# Nanobody variants against an integrase DNA-binding domain-containing protein

The target is an integrase DNA-binding domain-containing protein from Gammaproteobacteria.

Target sequence: MAILITQDRQVANLTPPEGKSRITVSVKSKVGSGLSVESRSGSQTKSWIYRPYLNGKQIKITLGSYPAMTLSQAREAHADALALVKQGIDPRYARKMATEKQQNEQMPIFSQL

Starting nanobody, numbered sequentially rather than by an antibody scheme: QVQLQESGGGLVQAGGSLRLSCAASERLDNLNVMGWYRQAPGKEREFVATINTDGNTIYADSVKGRFTISRDNAKNTVYLQMNSLKPEDTAVYYCAAIDFSGYRLKAYWGQGTQVTVSS

All structures and effects on binding described here are computed predictions, not laboratory measurements.

## Step 1: D54G

The substitution D54G, in the nanobody's CDR2 loop, leaves predicted binding about the same. The aspartate lies against the target's E100, putting negative charges close together, while glycine makes no steady contact. Any relief from repulsion may be offset elsewhere, since the binder's L105 loses touch with target F110. The starting design remains the incumbent, the best so far.

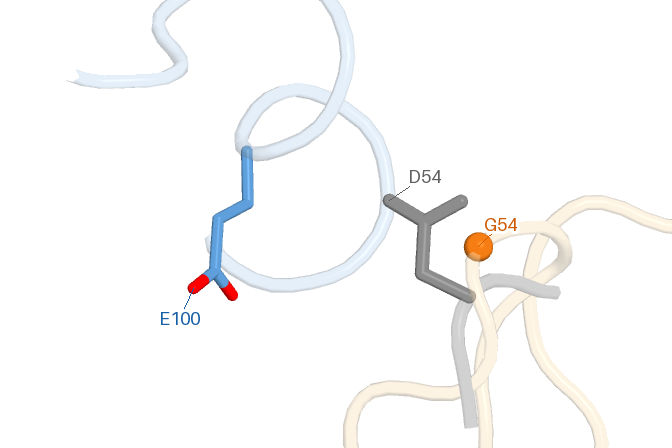
D54G beside target E100, with the old side chain in gray, the new residue in orange and the target in blue. These views use one predicted model apiece and draw its polar contacts as dashes; some don't hold up in repeat predictions, and the text doesn't count them.

## Step 2: Y103P

With Y103P in CDR3, the design scores far below the incumbent. The tyrosine rests against target M69, Q73 and E76 and hydrogen-bonds to E76, whereas the proline variant cannot be placed on the target with confidence. Proline removes both the aromatic ring and the hydroxyl and also constrains the backbone, so several causes are plausible.

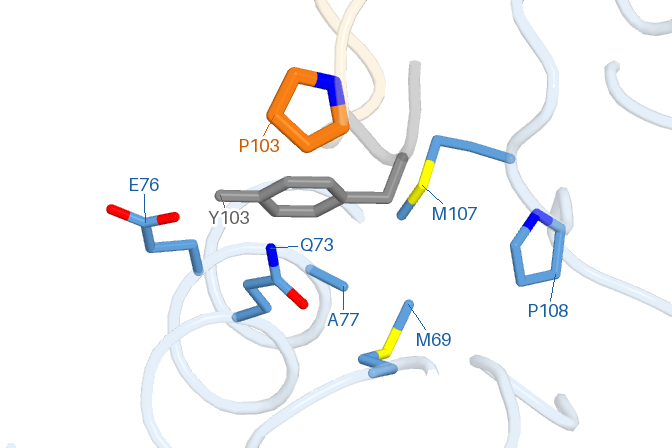
Y103P laid onto the incumbent's pose, near target M69, Q73, E76 and A77.

## Step 3: F100L

F100L, also in CDR3, makes the modelled interaction stronger and is carried forward. Phenylalanine spans A94, R95 and A98 on a target helix, and leucine keeps only the A98 contact. The nanobody shifts, with its L105 leaving target F110 and meeting R95. A smaller hydrophobic side chain may let the loop settle more comfortably against this helix.

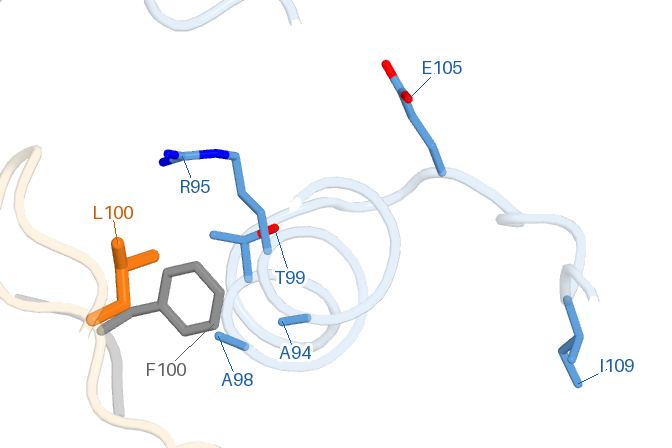
F100L with target A94, R95, A98 and T99.

## Step 4: L105K

The CDR3 substitution L105K is predicted to bind far more weakly. Leucine sits among target L84, P91, A94 and R95, while its backbone hydrogen-bonds to D80. With lysine, no reliable arrangement of the complex emerges. Lysine could offer the same backbone bond, so the likelier problem is burying a charge in a largely nonpolar patch beside an arginine.

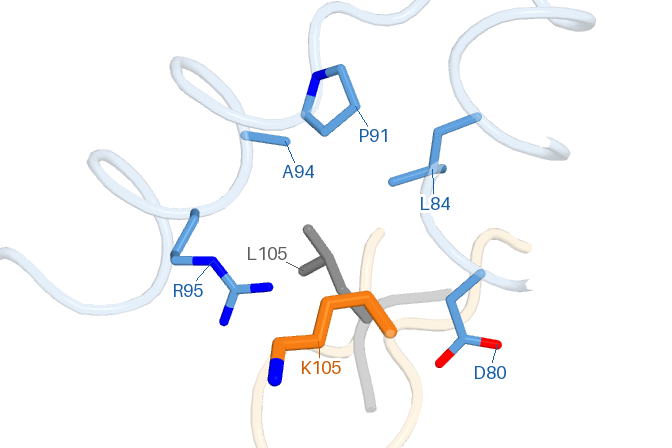
L105K overlaid on the incumbent's pose, among target D80, L84, P91, A94 and R95.

## Step 5: N52F

Predicted binding is weaker with N52F in CDR2. Asparagine touches target M97 and hydrogen-bonds to its backbone, a bond the phenylalanine side chain cannot make. In a shifted pose, the ring meets target Y93 and K96 instead. The binder's F47 also reaches Y93, while its N32 leaves target A98. The new packing apparently does not repay what is lost.

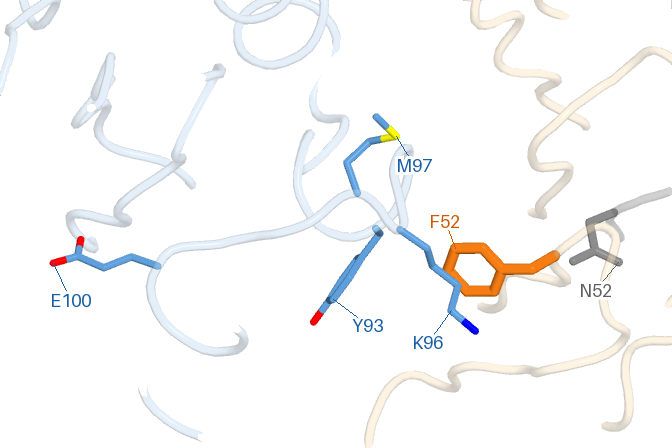
N52F with target Y93, K96, M97 and E100.

## Step 6: Y103S

Y103S in CDR3 is far inferior by the score. Serine replaces the ring that covers target M69, Q73 and E76, and the variant's placement becomes uncertain. Its hydroxyl probably sits too near the backbone to reach E76. Because serine lacks proline's backbone restriction, the results together suggest that the tyrosine side chain itself matters.

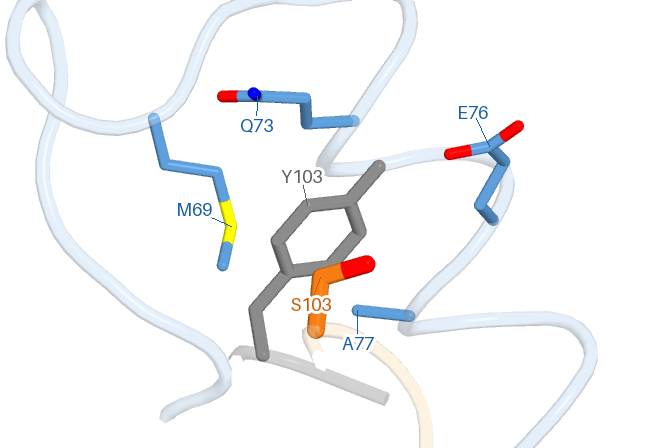
Y103S superimposed on the incumbent's pose, beside target M69, Q73, E76 and A77.

## Step 7: D54G

D54G, now made in the design carrying L100, scores above the incumbent and is kept. Here the CDR2 aspartate only grazes target E100 and K101, and glycine just brushes Q102. These faint contacts do not explain the gain, although glycine's flexibility might help the loop. The contrast with step 1 shows that a substitution's predicted effect can depend on the rest of the binder.

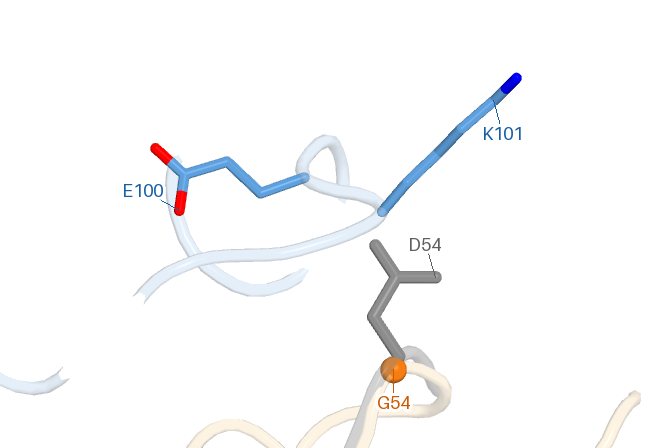
D54G near target E100 and K101.

## Step 8: N32D and L100Y

When N32D in CDR1 is paired with L100Y in CDR3, the modelled interaction gets much weaker. Position 32 stays against target A98. Tyrosine keeps leucine's A98 contact, extends to target A94 and R95, and hydrogen-bonds to the R95 backbone.

The pose moves, however. The binder's L105 loses target R95 and its K106 loses D80, while its A107 picks up L84. A bulky ring may displace the rest of CDR3, which would fit step 3, but the new charge at position 32 could also contribute.

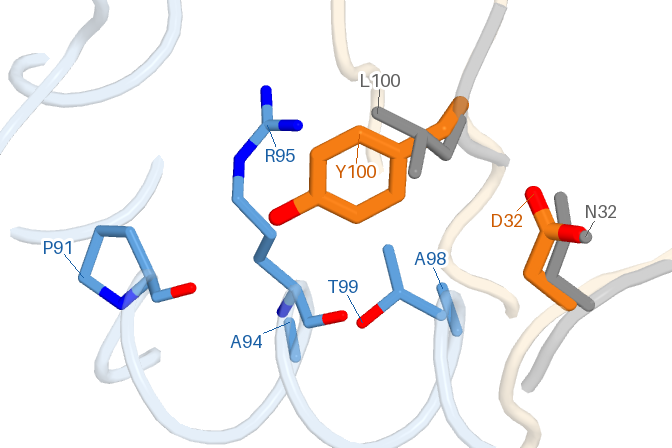
L100Y and N32D with target P91, A94, R95 and A98.

## Step 9: I58L and S101T

Combining I58L in CDR2 with S101T in CDR3 gives a design predicted to bind more tightly, and it becomes the incumbent. Isoleucine touches target M97 and M107, while leucine retains just M97. Neither serine nor threonine at position 101 has a lasting contact with the target. The contacts offer no clear reason for the gain, and neither substitution can be credited alone.

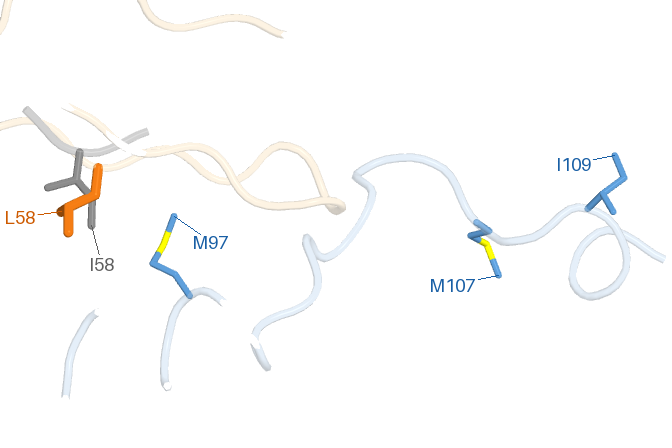
I58L with target M97, M107 and I109.

## Step 10: N52G and L100H

N52G in CDR2 and L100H in CDR3 together score far below the incumbent. Glycine gives up the hydrogen bond to target M97 and hardly reaches that residue. Histidine still meets target A98, but brings a more polar group to the alanine's methyl.

As the nanobody repositions, its N32 and V33 lose target A98 and its L105 loses P91, while its N56 gains M97 and its L58 gains Y93. Either substitution, or both, could be behind the decline.

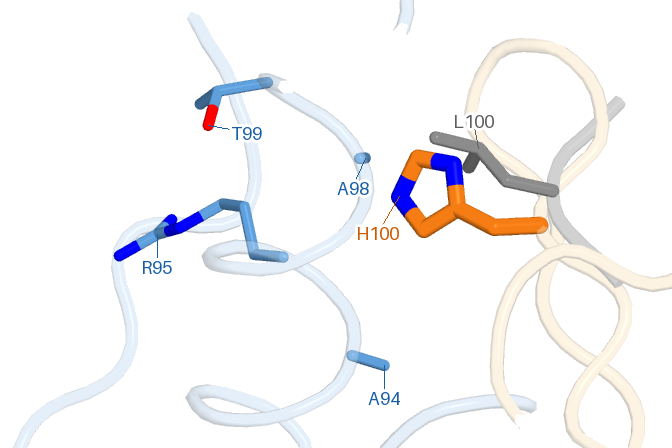
L100H with target A94, R95, A98 and T99.

## Step 11: D99R

Reversing a CDR3 charge with D99R leaves the modelled interaction essentially unchanged, so the incumbent stays. Neither side chain engages the target steadily, which probably explains the tolerance. The binder's L105 loses its contact with target P91 at no evident cost.

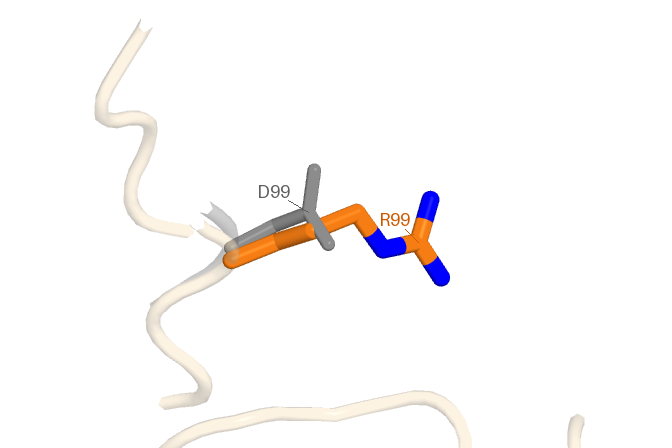
D99R, with no target residue close enough to be drawn.

## Step 12: N52H

With N52H in CDR2, predicted binding is much weaker. Like asparagine, histidine lies against target M97 and hydrogen-bonds to its backbone. The binder's F47 and L58 even gain target Y93, and its L105 gains A94. These contacts do not account for the drop. The ring may fit less well than an amide, but keeping the hydrogen bond is evidently not enough.

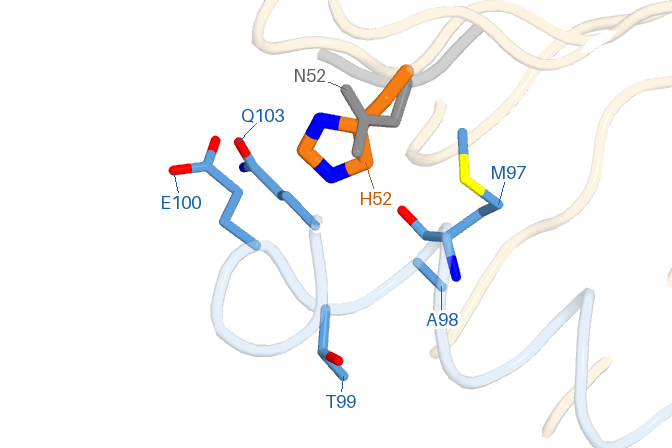
N52H with target M97, A98, T99 and E100.

## Step 13: N32D and L100Y

N32D and L100Y, made this time alongside L58 and T101, are far inferior by the score. Both positions still touch target A98. The aspartate adds a salt bridge to target K101, and the tyrosine contacts R95 and hydrogen-bonds to it. The binder's T53 gains target K101 and its A107 gains L84, but its V33 loses A98 and its L105 loses R95.

That last loss also appears in step 8, hinting that tyrosine competes with L105 for R95, though the pairing leaves the cause unresolved.

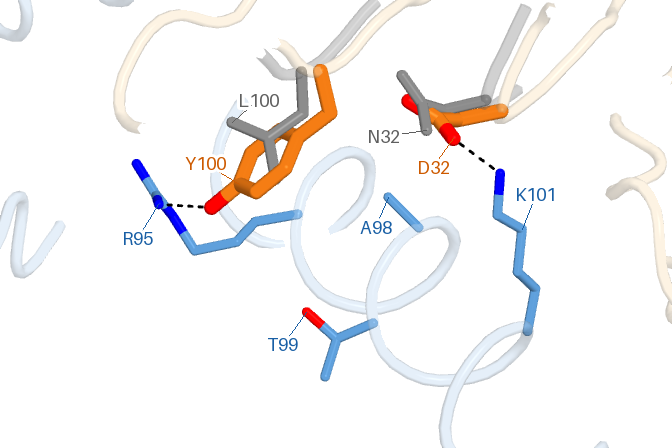
L100Y and N32D with target R95, A98, T99 and K101.

## Step 14: N52W

The CDR2 variant N52W is predicted to bind much more weakly. Tryptophan still touches target M97 but lacks asparagine's bond to the backbone. The pose changes, taking the binder's N32 and V33 off target A98 and bringing its L58 to Y93. Every ring tried at position 52 trails asparagine, suggesting that this spot suits a compact polar group.

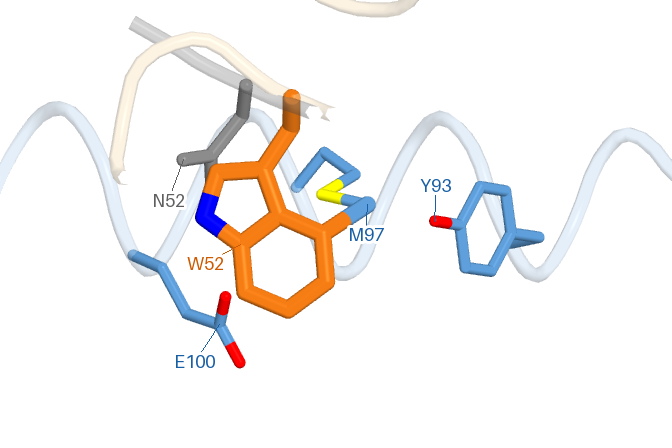
N52W with target Y93, M97 and E100.

## Step 15: N32Y

N32Y in CDR1 scores below the incumbent. Asparagine rests against target A98, whereas tyrosine finds no stable partner. The larger side chain may have to turn away from the helix, giving up a small but useful contact.

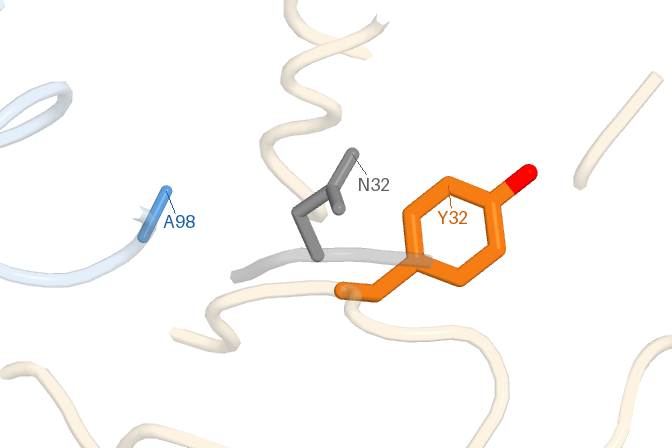
N32Y beside target A98.

## Step 16: V33E and T50N

With V33E in CDR1 and T50N in CDR2, the modelled interaction gets weaker. Valine covers target M97 and A98, while glutamate meets A94 and M97. Position 50 only skims M97 before and after. Elsewhere, the binder's I98 loses target A94 and its L58 gains Y93. Placing a carboxylate against nonpolar side chains is a plausible cost, but its effect cannot be separated from that of T50N.

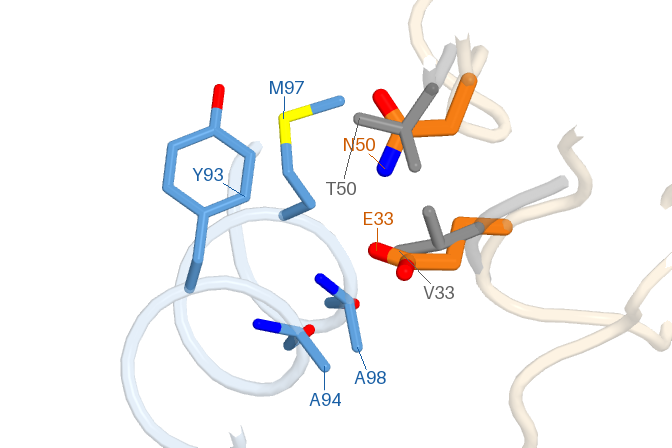
V33E and T50N with target Y93, A94, M97 and A98.

## Step 17: L58N

L58N in CDR2 scores about level with the incumbent and is not carried forward. Leucine's contact with target M97 gives way to an asparagine contact with Y93. That target tyrosine also gains packing from the binder's F47 and a hydrogen bond from its T50. The new interactions may roughly balance the lost one.

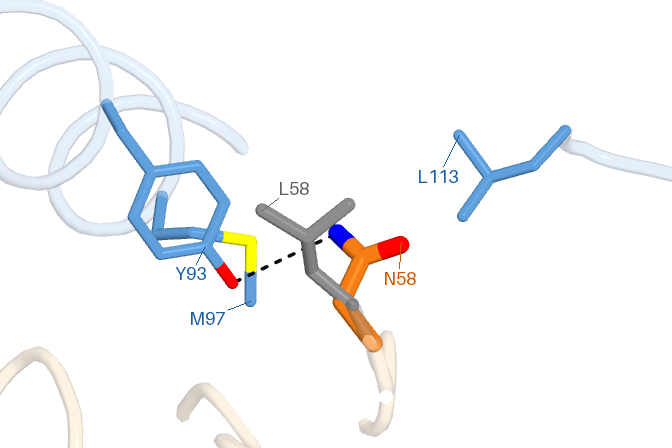
L58N with target Y93, M97 and L113.

## What this target wants from a binder

The best design overall is the incumbent from step 9, carrying D54G, I58L, F100L and S101T. It scores far above the start, and its interface is predicted with confidence.

Final sequence: QVQLQESGGGLVQAGGSLRLSCAASERLDNLNVMGWYRQAPGKEREFVATINTGGNTLYADSVKGRFTISRDNAKNTVYLQMNSLKPEDTAVYYCAAIDLTGYRLKAYWGQGTQVTVSS

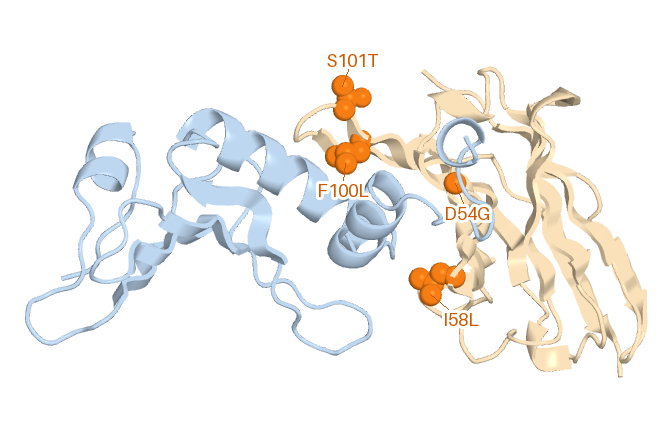
The final complex, with the target in pale blue, the binder in pale orange and side chains that differ from the start as orange spheres.

The predictions favor an interface built around CDR3. They prefer tyrosine at binder position 103, covering target M69 and Q73 and hydrogen-bonding to E76, and hydrophobic leucine at 105, against target L84, P91 and R95. Between them, the binder's R104 forms salt bridges with the target's acidic E76 and D80. The binder's Y37, I98 and W109 gather around target I89, with W109 also hydrogen-bonding to Q87. R104 and this cluster are never varied, so their value is inferred from contacts alone.

Around target M97 and A98, the predictions favor modest side chains on the binder: asparagine at 52 for its bond to the M97 backbone, leucine over phenylalanine at 100, asparagine at 32 and probably valine at 33. Glycine at 54 helps once L100 is present. Position 58 accepts leucine or asparagine, and position 99 tolerates either charge.

The changes to avoid, by these predictions, are proline or serine at 103, lysine at 105, and aromatic rings at 52, 32 and probably 100. Acidic residues at 32 and 33 are suspect, though tried only in pairs. An added hydrogen bond or salt bridge does not guarantee stronger predicted binding, especially when existing packing is lost along the way.